Minibinder mutants against a putative gamma-glutamylcyclotransferase

A proline in a loop of the target, flanked by a tyrosine and a glycine, marked the site studied here. The target was a putative gamma-glutamylcyclotransferase from a Gammaproteobacteria bacterium, possibly a single domain of it, and the binder was a helical protein of 92 residues. Nothing here was measured: every structure and every effect on binding was predicted.

Target sequence: MNLFVFGTLMVPRVMHAVCGFAAVAEPAVLDGHRRRRVRGEVYPGIVVSHGDRVDGMLYRGVTDRQLARLDVFEGEMYCRSVVEVDAGSSRVKAYVYLMAPEFIDALSDDDWSLDVFVTEGLAGFLAAYPGFDCTAAGHD

Starting binder sequence: MNEYIKELAKLLKEILKIKILTPEEIREYLEEIEKIVEKMPEEVRKEIEALHKEMEKILRKAEVEKTISEFALGRSFRMFNLKVNDILDEAQ

Folding the sequences together gives this model.
């Protein structure tokens, strides 16, 4: 299965820590959607938004077991949906975790940036989940 | 198969069906999990106890320091349960 990711799962260490996925991601774009930071959190959500777009990554070959673990990780704040994304010269169907309707009010007006997350948010994010942070010797 | 491994696996399956857990409920489950784990063979017990210590720190951050939201705490606890299940699946 194809999975389009737009937030913390774009960091390979996070994706691997959740579900063990280790294959290379490709750049991809999701049209008609907007990414915003969840209020008070370091992670984002996306919603349908005409005229907007989200730059993210595409993972190919995600298994049903891996999707089940991702569903547990994403929880009730997100819903897994099917979308089309632009992956270079082709458009492909992929799963995506959209902000669930009942949680849309949790989105702030702030944009979310991968670069800011990696530099300022990632260490705290990894420390919030048991077994995600292997900081004893090599934090890079 | 060790009866405590089976008991814990059953409990974790039940916990993962619960959509929303309060910090107090998470603490109560962690205590129940600890009691079952204490009776396990040392190799399995040590691995789970390491995760349990991490989860206790995260719970403290949510309850005392208020640096982790209740949503993030719930997500963290679900990941704790999945990772403990992985350890149980590898143990026989």
């Amino acid at each position: 299965m194809n999975l389009f990711v737009f937030g913390t799962l774009m960091v390979p260490r996070v994706m691997h820590a959740v579900c063990g996925f280790a294959a290379v991601a490709e750049p991809a774009v999701l049209d008609g959607h907007r990414r915003r930071r969840v209020r008070g959190e370091v992670y984002p959500g996306i919603v349908v938004s005409h005229g907007d777009r989200v730059d993210g990554m595409l993972y190919r070959g995600v298994t049903d077991r891996q999707l089940a673990r991702l569903d547990v990780f994403e929880g009730e704040m997100y819903c897994r949906s099917v979308v089309e994304v632009d992956a270079g010269s082709s458009r492909v169907k992929a799963y995506v975790y959209l902000m669930a309707p009942e949680f849309i009010d949790a989105l702030s007006d702030d944009d979310w940036s991968l670069d800011v997350f990696v530099t300022e948010g990632l260490a705290g994010f990894l420390a919030a989940y048991p077994g995600f942070d292997c900081t004893a010797a090599g934090h890079d | 198969m060790n009866e405590y491994i089976k008991e814990l696996a059953k409990l974790l399956k039940e916990i993962l069906k619960i959509k929303i857990l309060t910090p107090e409920e998470i603490r109560e489950y962690l205590e129940e999990i600890e009691k079952i784990v204490e009776k396990m063979p040392e190799e399995v017990r040590k691995e789970i106890e390491a995760l349990h210590k991490e989860m206790e720190k995260i719970l403290r951050k949510a309850e005392v320091e208020k640096t982790i939201s209740e949503f993030a705490l719930g997500r963290s606890f679900r990941m704790f349960n999945l990772k403990v299940n992985d350890i149980l699946d590898e143990a026989q």

In the starting model, helices 3 and 4 of the binder met around that proline, P130. Helix 4 also ran past the target's Y129, V72 and F73 to reach its R65 and R69. Each mutant was made from the best design so far, called the template, and compared with it. All mutations were in the binder, and the residues they are said to touch were the target's.

The first mutant was K83P, in helix 4. The lysine had hydrogen-bonded to the backbone of A17 and lain against P130, G131 and F132, with its charge close to the like charge of R69. In the K83P variant, predicted binding was far weaker than in the template. The binder could not be placed reliably on the target. Proline removed the charge conflict, but it lacks the lysine's reach and probably disrupted the helix as well.

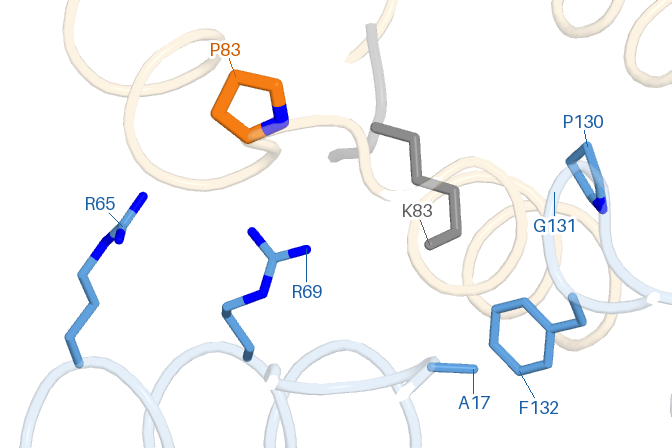
K83P laid onto the template's pose near the target's A17, R69 and P130, with the old side chain gray, the new one orange and target residues blue. Throughout, dashed lines are the polar contacts of just the one model drawn; the text counts only contacts that most of the models share.

K61R+K83Y changed the same lysine along with K61 in helix 3, which had only grazed A127. Adding this pair was expected to make binding tighter, and the mutant became the template. R61 hydrogen-bonded to the backbone of A127, while Y83 kept the bond to A17 and covered P130, G131 and F132. The binder's R75 gained contact with Y43 but lost its hydrogen bond to F73 and its salt bridge to E74. A neutral ring plausibly suited the neighbourhood of R69 better than lysine, though the gain could not be divided between the mutations.

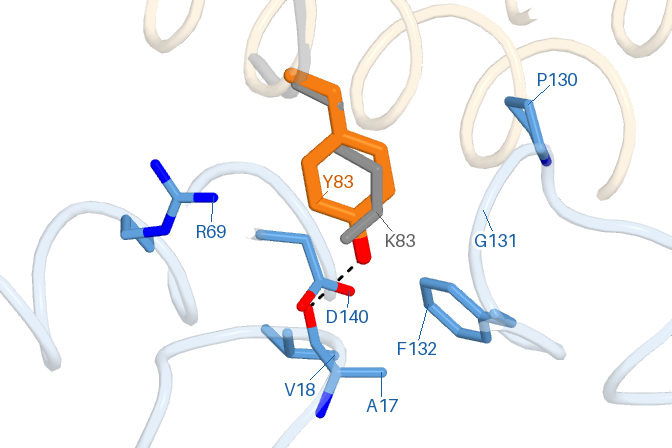
K83Y with the target's A17, R69, P130, G131 and F132.

F71P replaced a phenylalanine at the start of helix 4 that rested on E76 and M77. For modelled binding, F71P was severely detrimental. No dependable arrangement of the complex emerged. Proline is often tolerated in the first turn of a helix, so the missing aromatic ring may have mattered more than backbone strain.

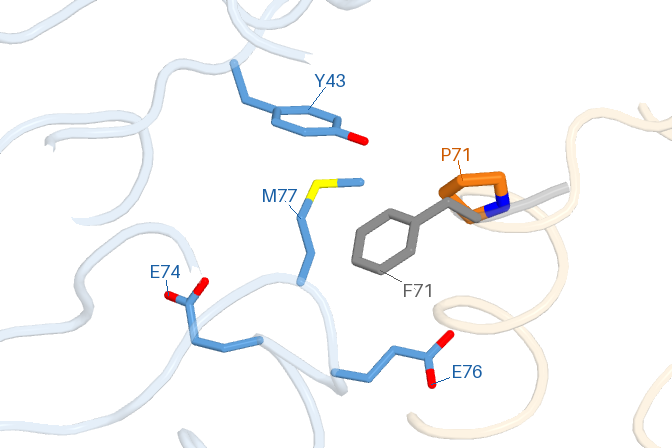
F71P with the target's Y43, E74, E76 and M77.

D86P altered the far end of helix 4, where the aspartate formed a salt bridge with R69. The predicted bond with the target was much weaker in this variant than in the template. Its docking was uncertain. Proline could neither pair with the arginine nor donate a backbone hydrogen bond within the helix, and either loss could have contributed.

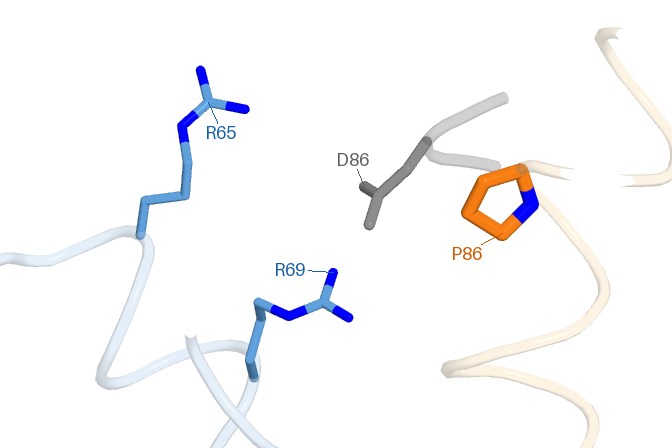
D86P with the target's R65 and R69.

F80L exchanged a helix 4 phenylalanine that lay against P130. Introducing F80L was predicted to weaken binding greatly. The model no longer settled on a position for the binder. Aromatic faces stack well on proline rings, and leucine, although hydrophobic, probably could not supply the same broad, flat surface.

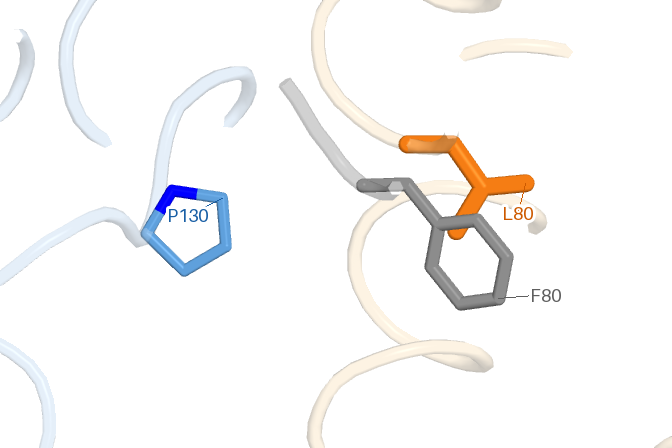
F80L with the target's P130.

I68V+F80M combined another replacement of that phenylalanine with a shortening of I68, a loop residue touching A128. As far as computed binding went, the pair was highly detrimental. No trustworthy complex was obtained. The result fitted a need for a ring at position 80, but the smaller valine might also have loosened the contact with A128.

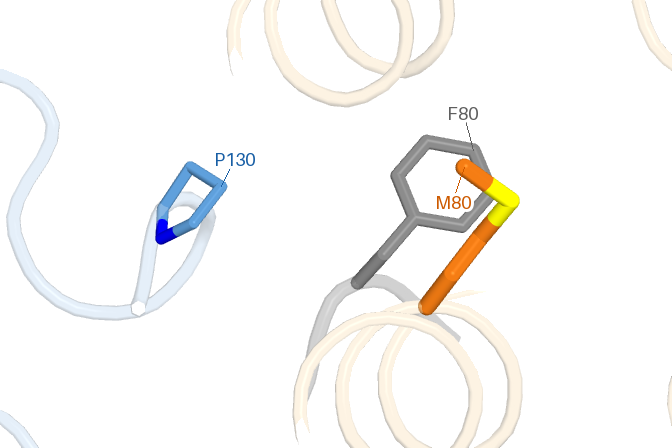
F80M with the target's P130.

R75M+Y83H changed two residues of helix 4. R75 had lain against Y43, F73, E74 and Y129 and hydrogen-bonded to Y129, while Y83 had bonded to A17 and covered P130 through F132. In this variant, modelled binding was far weaker than in the template. The binder's placement was unreliable. Methionine lacks arginine's charge and hydrogen-bond donors, and histidine is shorter than tyrosine, so either mutation could have been responsible.

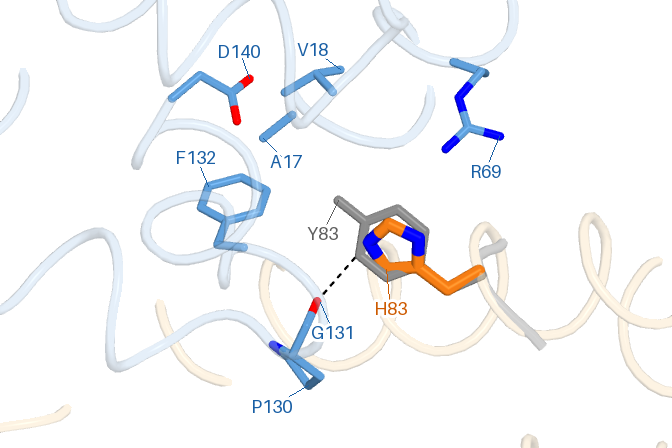
Y83H with the target's A17, V18, P130, G131 and F132.

I58G removed a helix 3 side chain that had fitted against A128, Y129 and P130. Putting I58G into the binder was expected to make binding much weaker. No well-defined binding mode remained. Glycine presumably left a hole in the hydrophobic contact, and its flexibility may also have destabilized the helix.

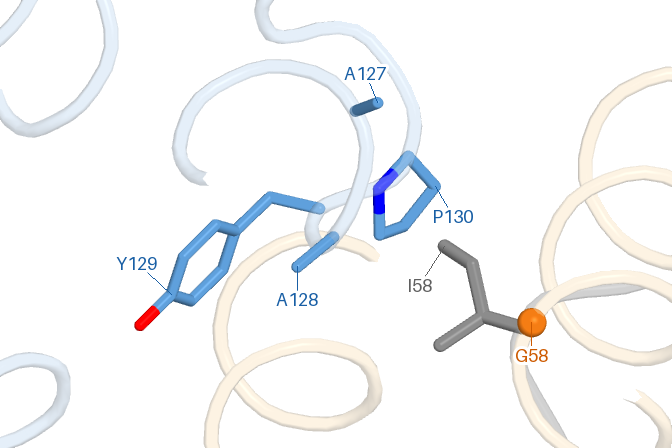
I58G laid onto the template's pose beside the target's A127, A128, Y129 and P130.

I58V+R78D trimmed that isoleucine by one carbon and reversed the charge of the binder's R78, which had touched the target's V72 and hydrogen-bonded to its backbone. For predicted binding, the combination was strongly detrimental. It could not be docked with any certainty. Aspartate cannot donate a hydrogen bond to a backbone carbonyl and may have been repelled by the target's E74 and E76. The valine's share of the loss was unknown.

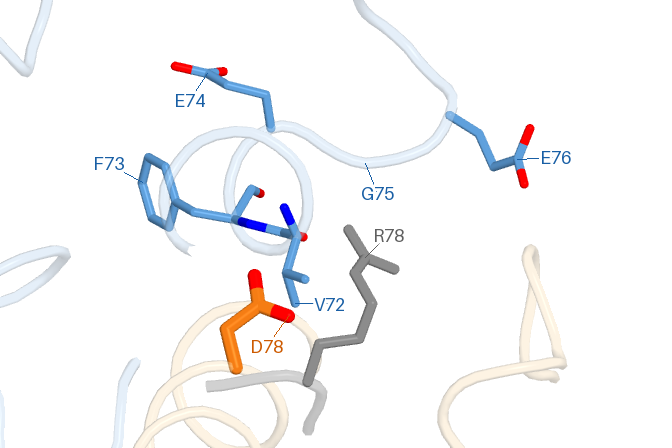
R78D laid onto the template's pose beside the target's V72 through E76.

D86R put a positive charge in place of the aspartate paired with R69. The computed bond with the target was far weaker in the D86R variant than in the template. The model found no convincing placement. An arginine facing the target's R65 and R69 would likely have been repelled. Since arginine suits helices, this result and D86P together pointed to the acidic group as important.

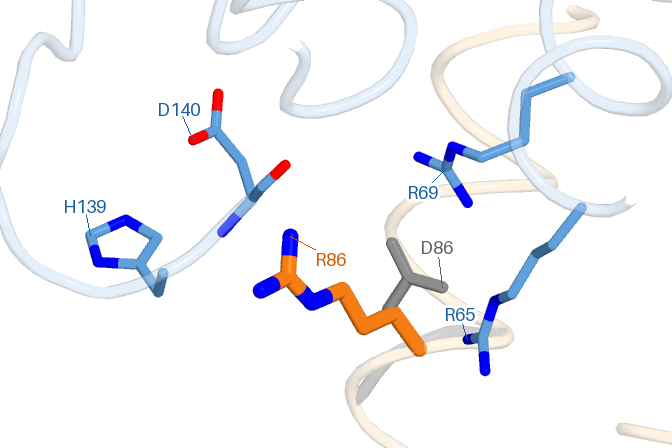
D86R laid onto the template's pose near the target's R65, R69, H139 and D140.

L16F enlarged a helix 1 leucine that had only brushed the target's V72. Adding L16F was predicted to make binding a great deal weaker. The geometry of the complex became uncertain. So slight a contact did not explain the loss, although the larger ring may have crowded the binder's own helices.

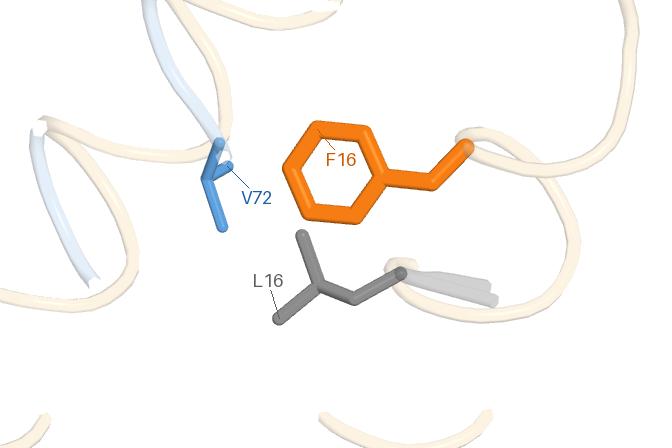
L16F laid onto the template's pose beside the target's V72.

R61W replaced the helix 3 arginine that hydrogen-bonded to the backbone of A127. As far as modelled binding went, R61W was detrimental. The tryptophan leaned on A127 but made no hydrogen bond to it. This spot seemed to reward a long, flexible donor more than added hydrophobic bulk.

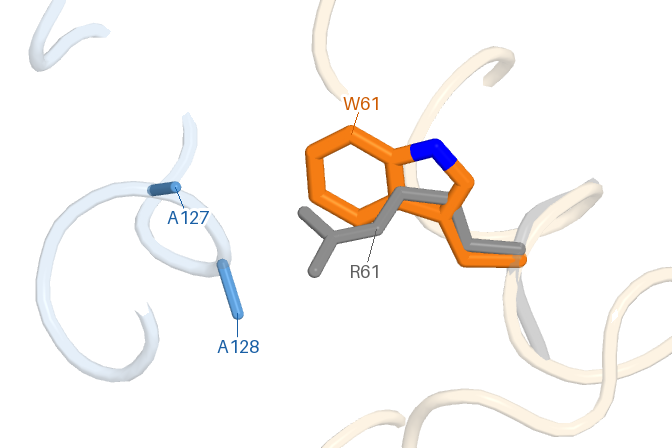
R61W with the target's A127 and A128.

Y83F removed just the hydroxyl from the tyrosine that bonded to A17 and lay over P130, G131 and F132. In the Y83F variant, predicted binding was weaker than in the template. The ring kept those packing partners but lost the bond to A17, while the binder's R75 regained its hydrogen bond to the F73 backbone. The ring thus seemed enough to hold the binder in place, with the hydroxyl adding a useful anchor.

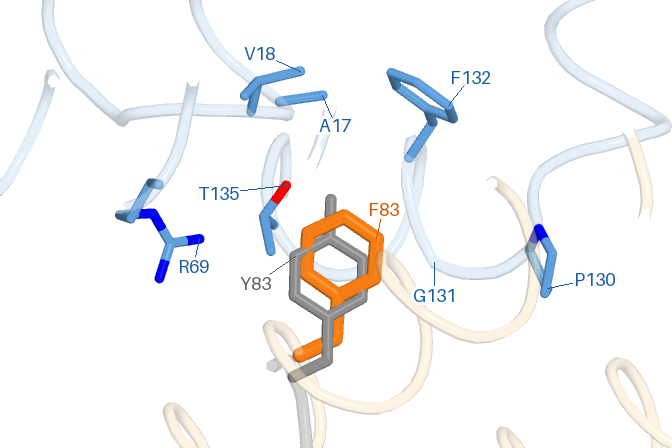
Y83F with the target's A17, V18, P130, G131 and F132.

M55A shortened a helix 3 methionine that touched P130. This mutation was expected to make binding far weaker. The binder had no reliable position on the target. Alanine favors helices, so the likelier cause was a gap in the hydrophobic surface surrounding the proline.

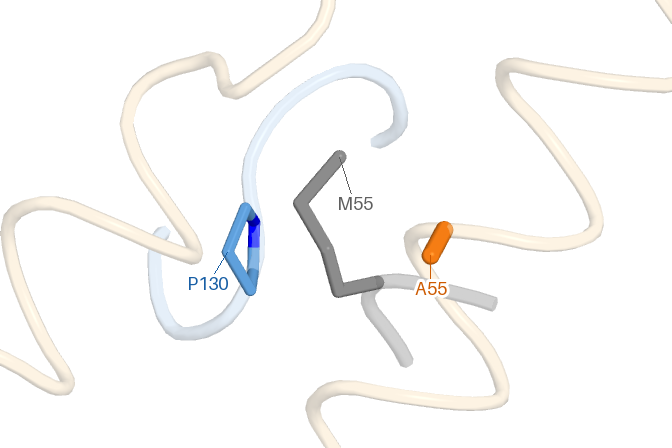
M55A laid onto the template's pose beside the target's P130.

A72M lengthened a helix 4 alanine that had made no consistent contact with the target. For computed binding, A72M was beneficial, and it joined K61R+K83Y in the template. The methionine reached Y43, F125, A128 and Y129, and the binder's R75 recovered its salt bridge to E74. The flexible, nonpolar side chain apparently filled an aromatic-lined space that alanine had left empty.

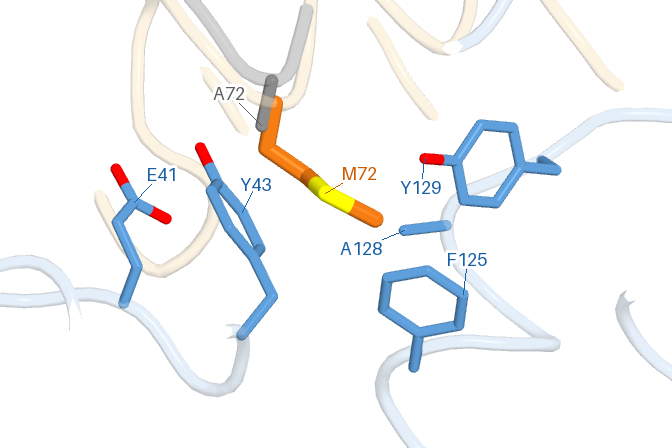
A72M with the target's Y43, F125, A128 and Y129.

K57E+F71P reversed the charge of a helix 3 lysine with no lasting target contact and again replaced F71, which in this template rested on M77 and F103. The modelled bond with the target was much weaker in this variant than in the template. E57 also stayed clear of the target, P71 only skimmed E41 and Y43, and the binder's R78 lost a hydrogen bond to the F73 backbone. Given the earlier F71P result, the missing ring was the likelier cause, though K57E was never tested alone.

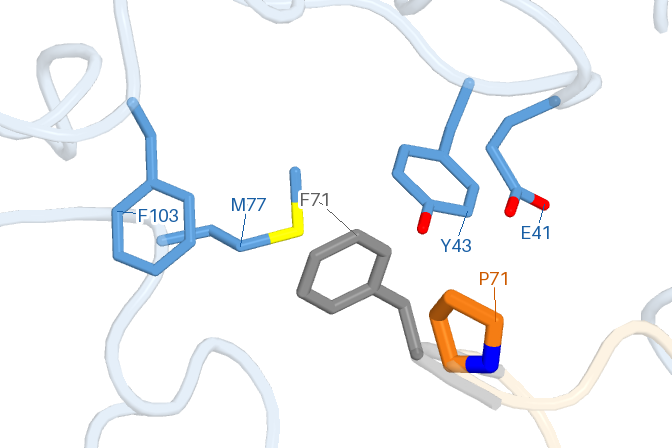
F71P with the target's E41, Y43, M77 and F103.

E31D+M55Q shortened a helix 2 glutamate that had no regular contact with the target and replaced the methionine lying against P130. Adding the pair was predicted to weaken binding sharply. No credible docked structure resulted. Glutamine is close to methionine in length but polar, so the result, taken with M55A, suggested that position 55 needed both reach and hydrophobicity. A contribution from E31D could not be excluded.

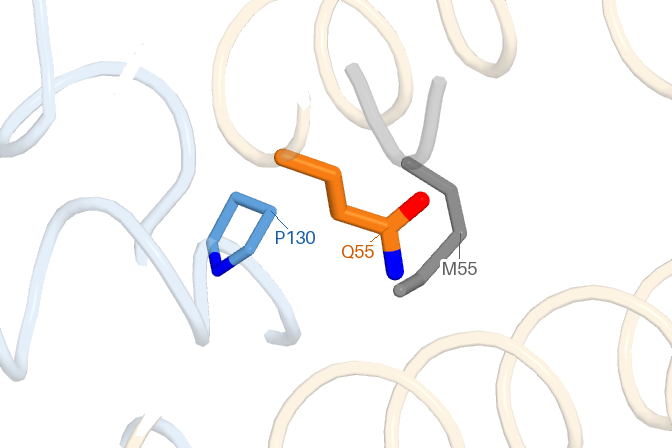
M55Q with the target's P130.

N85I replaced a helix 4 asparagine that had made no sustained contact with the target. As far as predicted binding went, N85I was beneficial, and it was carried forward. The isoleucine did not engage the target either, and the binder's R75 lost its packing against F73. The contacts did not account for the gain; isoleucine may have steadied the helix or the binder's core.

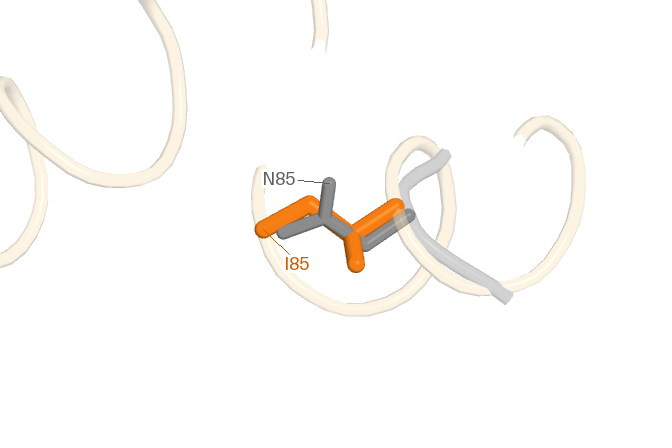
N85I, with no target residue close enough to be drawn.

The best design overall was therefore K61R+A72M+K83Y+N85I. Its predicted binding was far better than that of the starting binder, and its interface was modelled with confidence. In that model the binder's Y83 also touched and hydrogen-bonded to the target's H139.

Final binder sequence: MNEYIKELAKLLKEILKIKILTPEEIREYLEEIEKIVEKMPEEVRKEIEALHKEMEKILRRAEVEKTISEFMLGRSFRMFNLYVIDILDEAQ

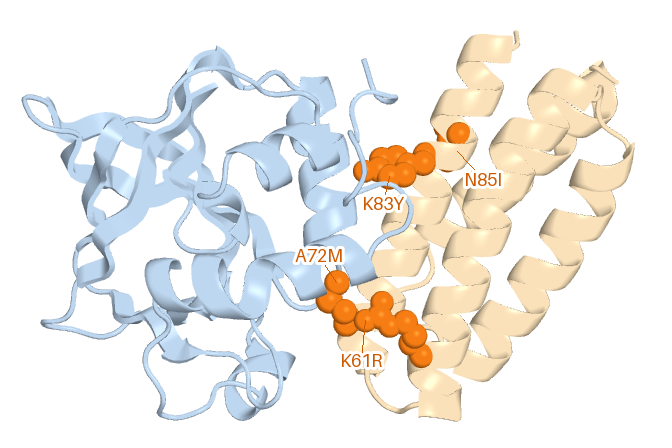
The whole final complex, with the target pale blue, the binder pale orange and the side chains that differ from the start as orange spheres.

Overall, the predictions favored a close hydrophobic enclosure of the target's P130, built from the binder's M55, I58, F80 and Y83. Position 55 did best with a long nonpolar side chain, 58 with isoleucine, 80 with an aromatic ring, and 83 with a tyrosine able to reach the backbone of A17. They also favored phenylalanine at binder position 71, against the target's M77 and F103, and methionine at 72, against its F125, A128 and Y129.

Among the binder's polar residues, the predictions favored an acid at 86 opposite the target's R69 and an arginine at 61 for the backbone of A127. The binder's R75 and R78 bonded to the target's V72 to E74 stretch and looked worth keeping, although each was changed only as part of a pair. Isoleucine at 85 was preferred without a clear interface role. The changes to avoid, by these predictions, were prolines at the contact positions of helix 4, smaller or more polar side chains around P130, positive charge facing the target's R65 and R69, and bulky aromatic replacements at binder positions 16 and 61.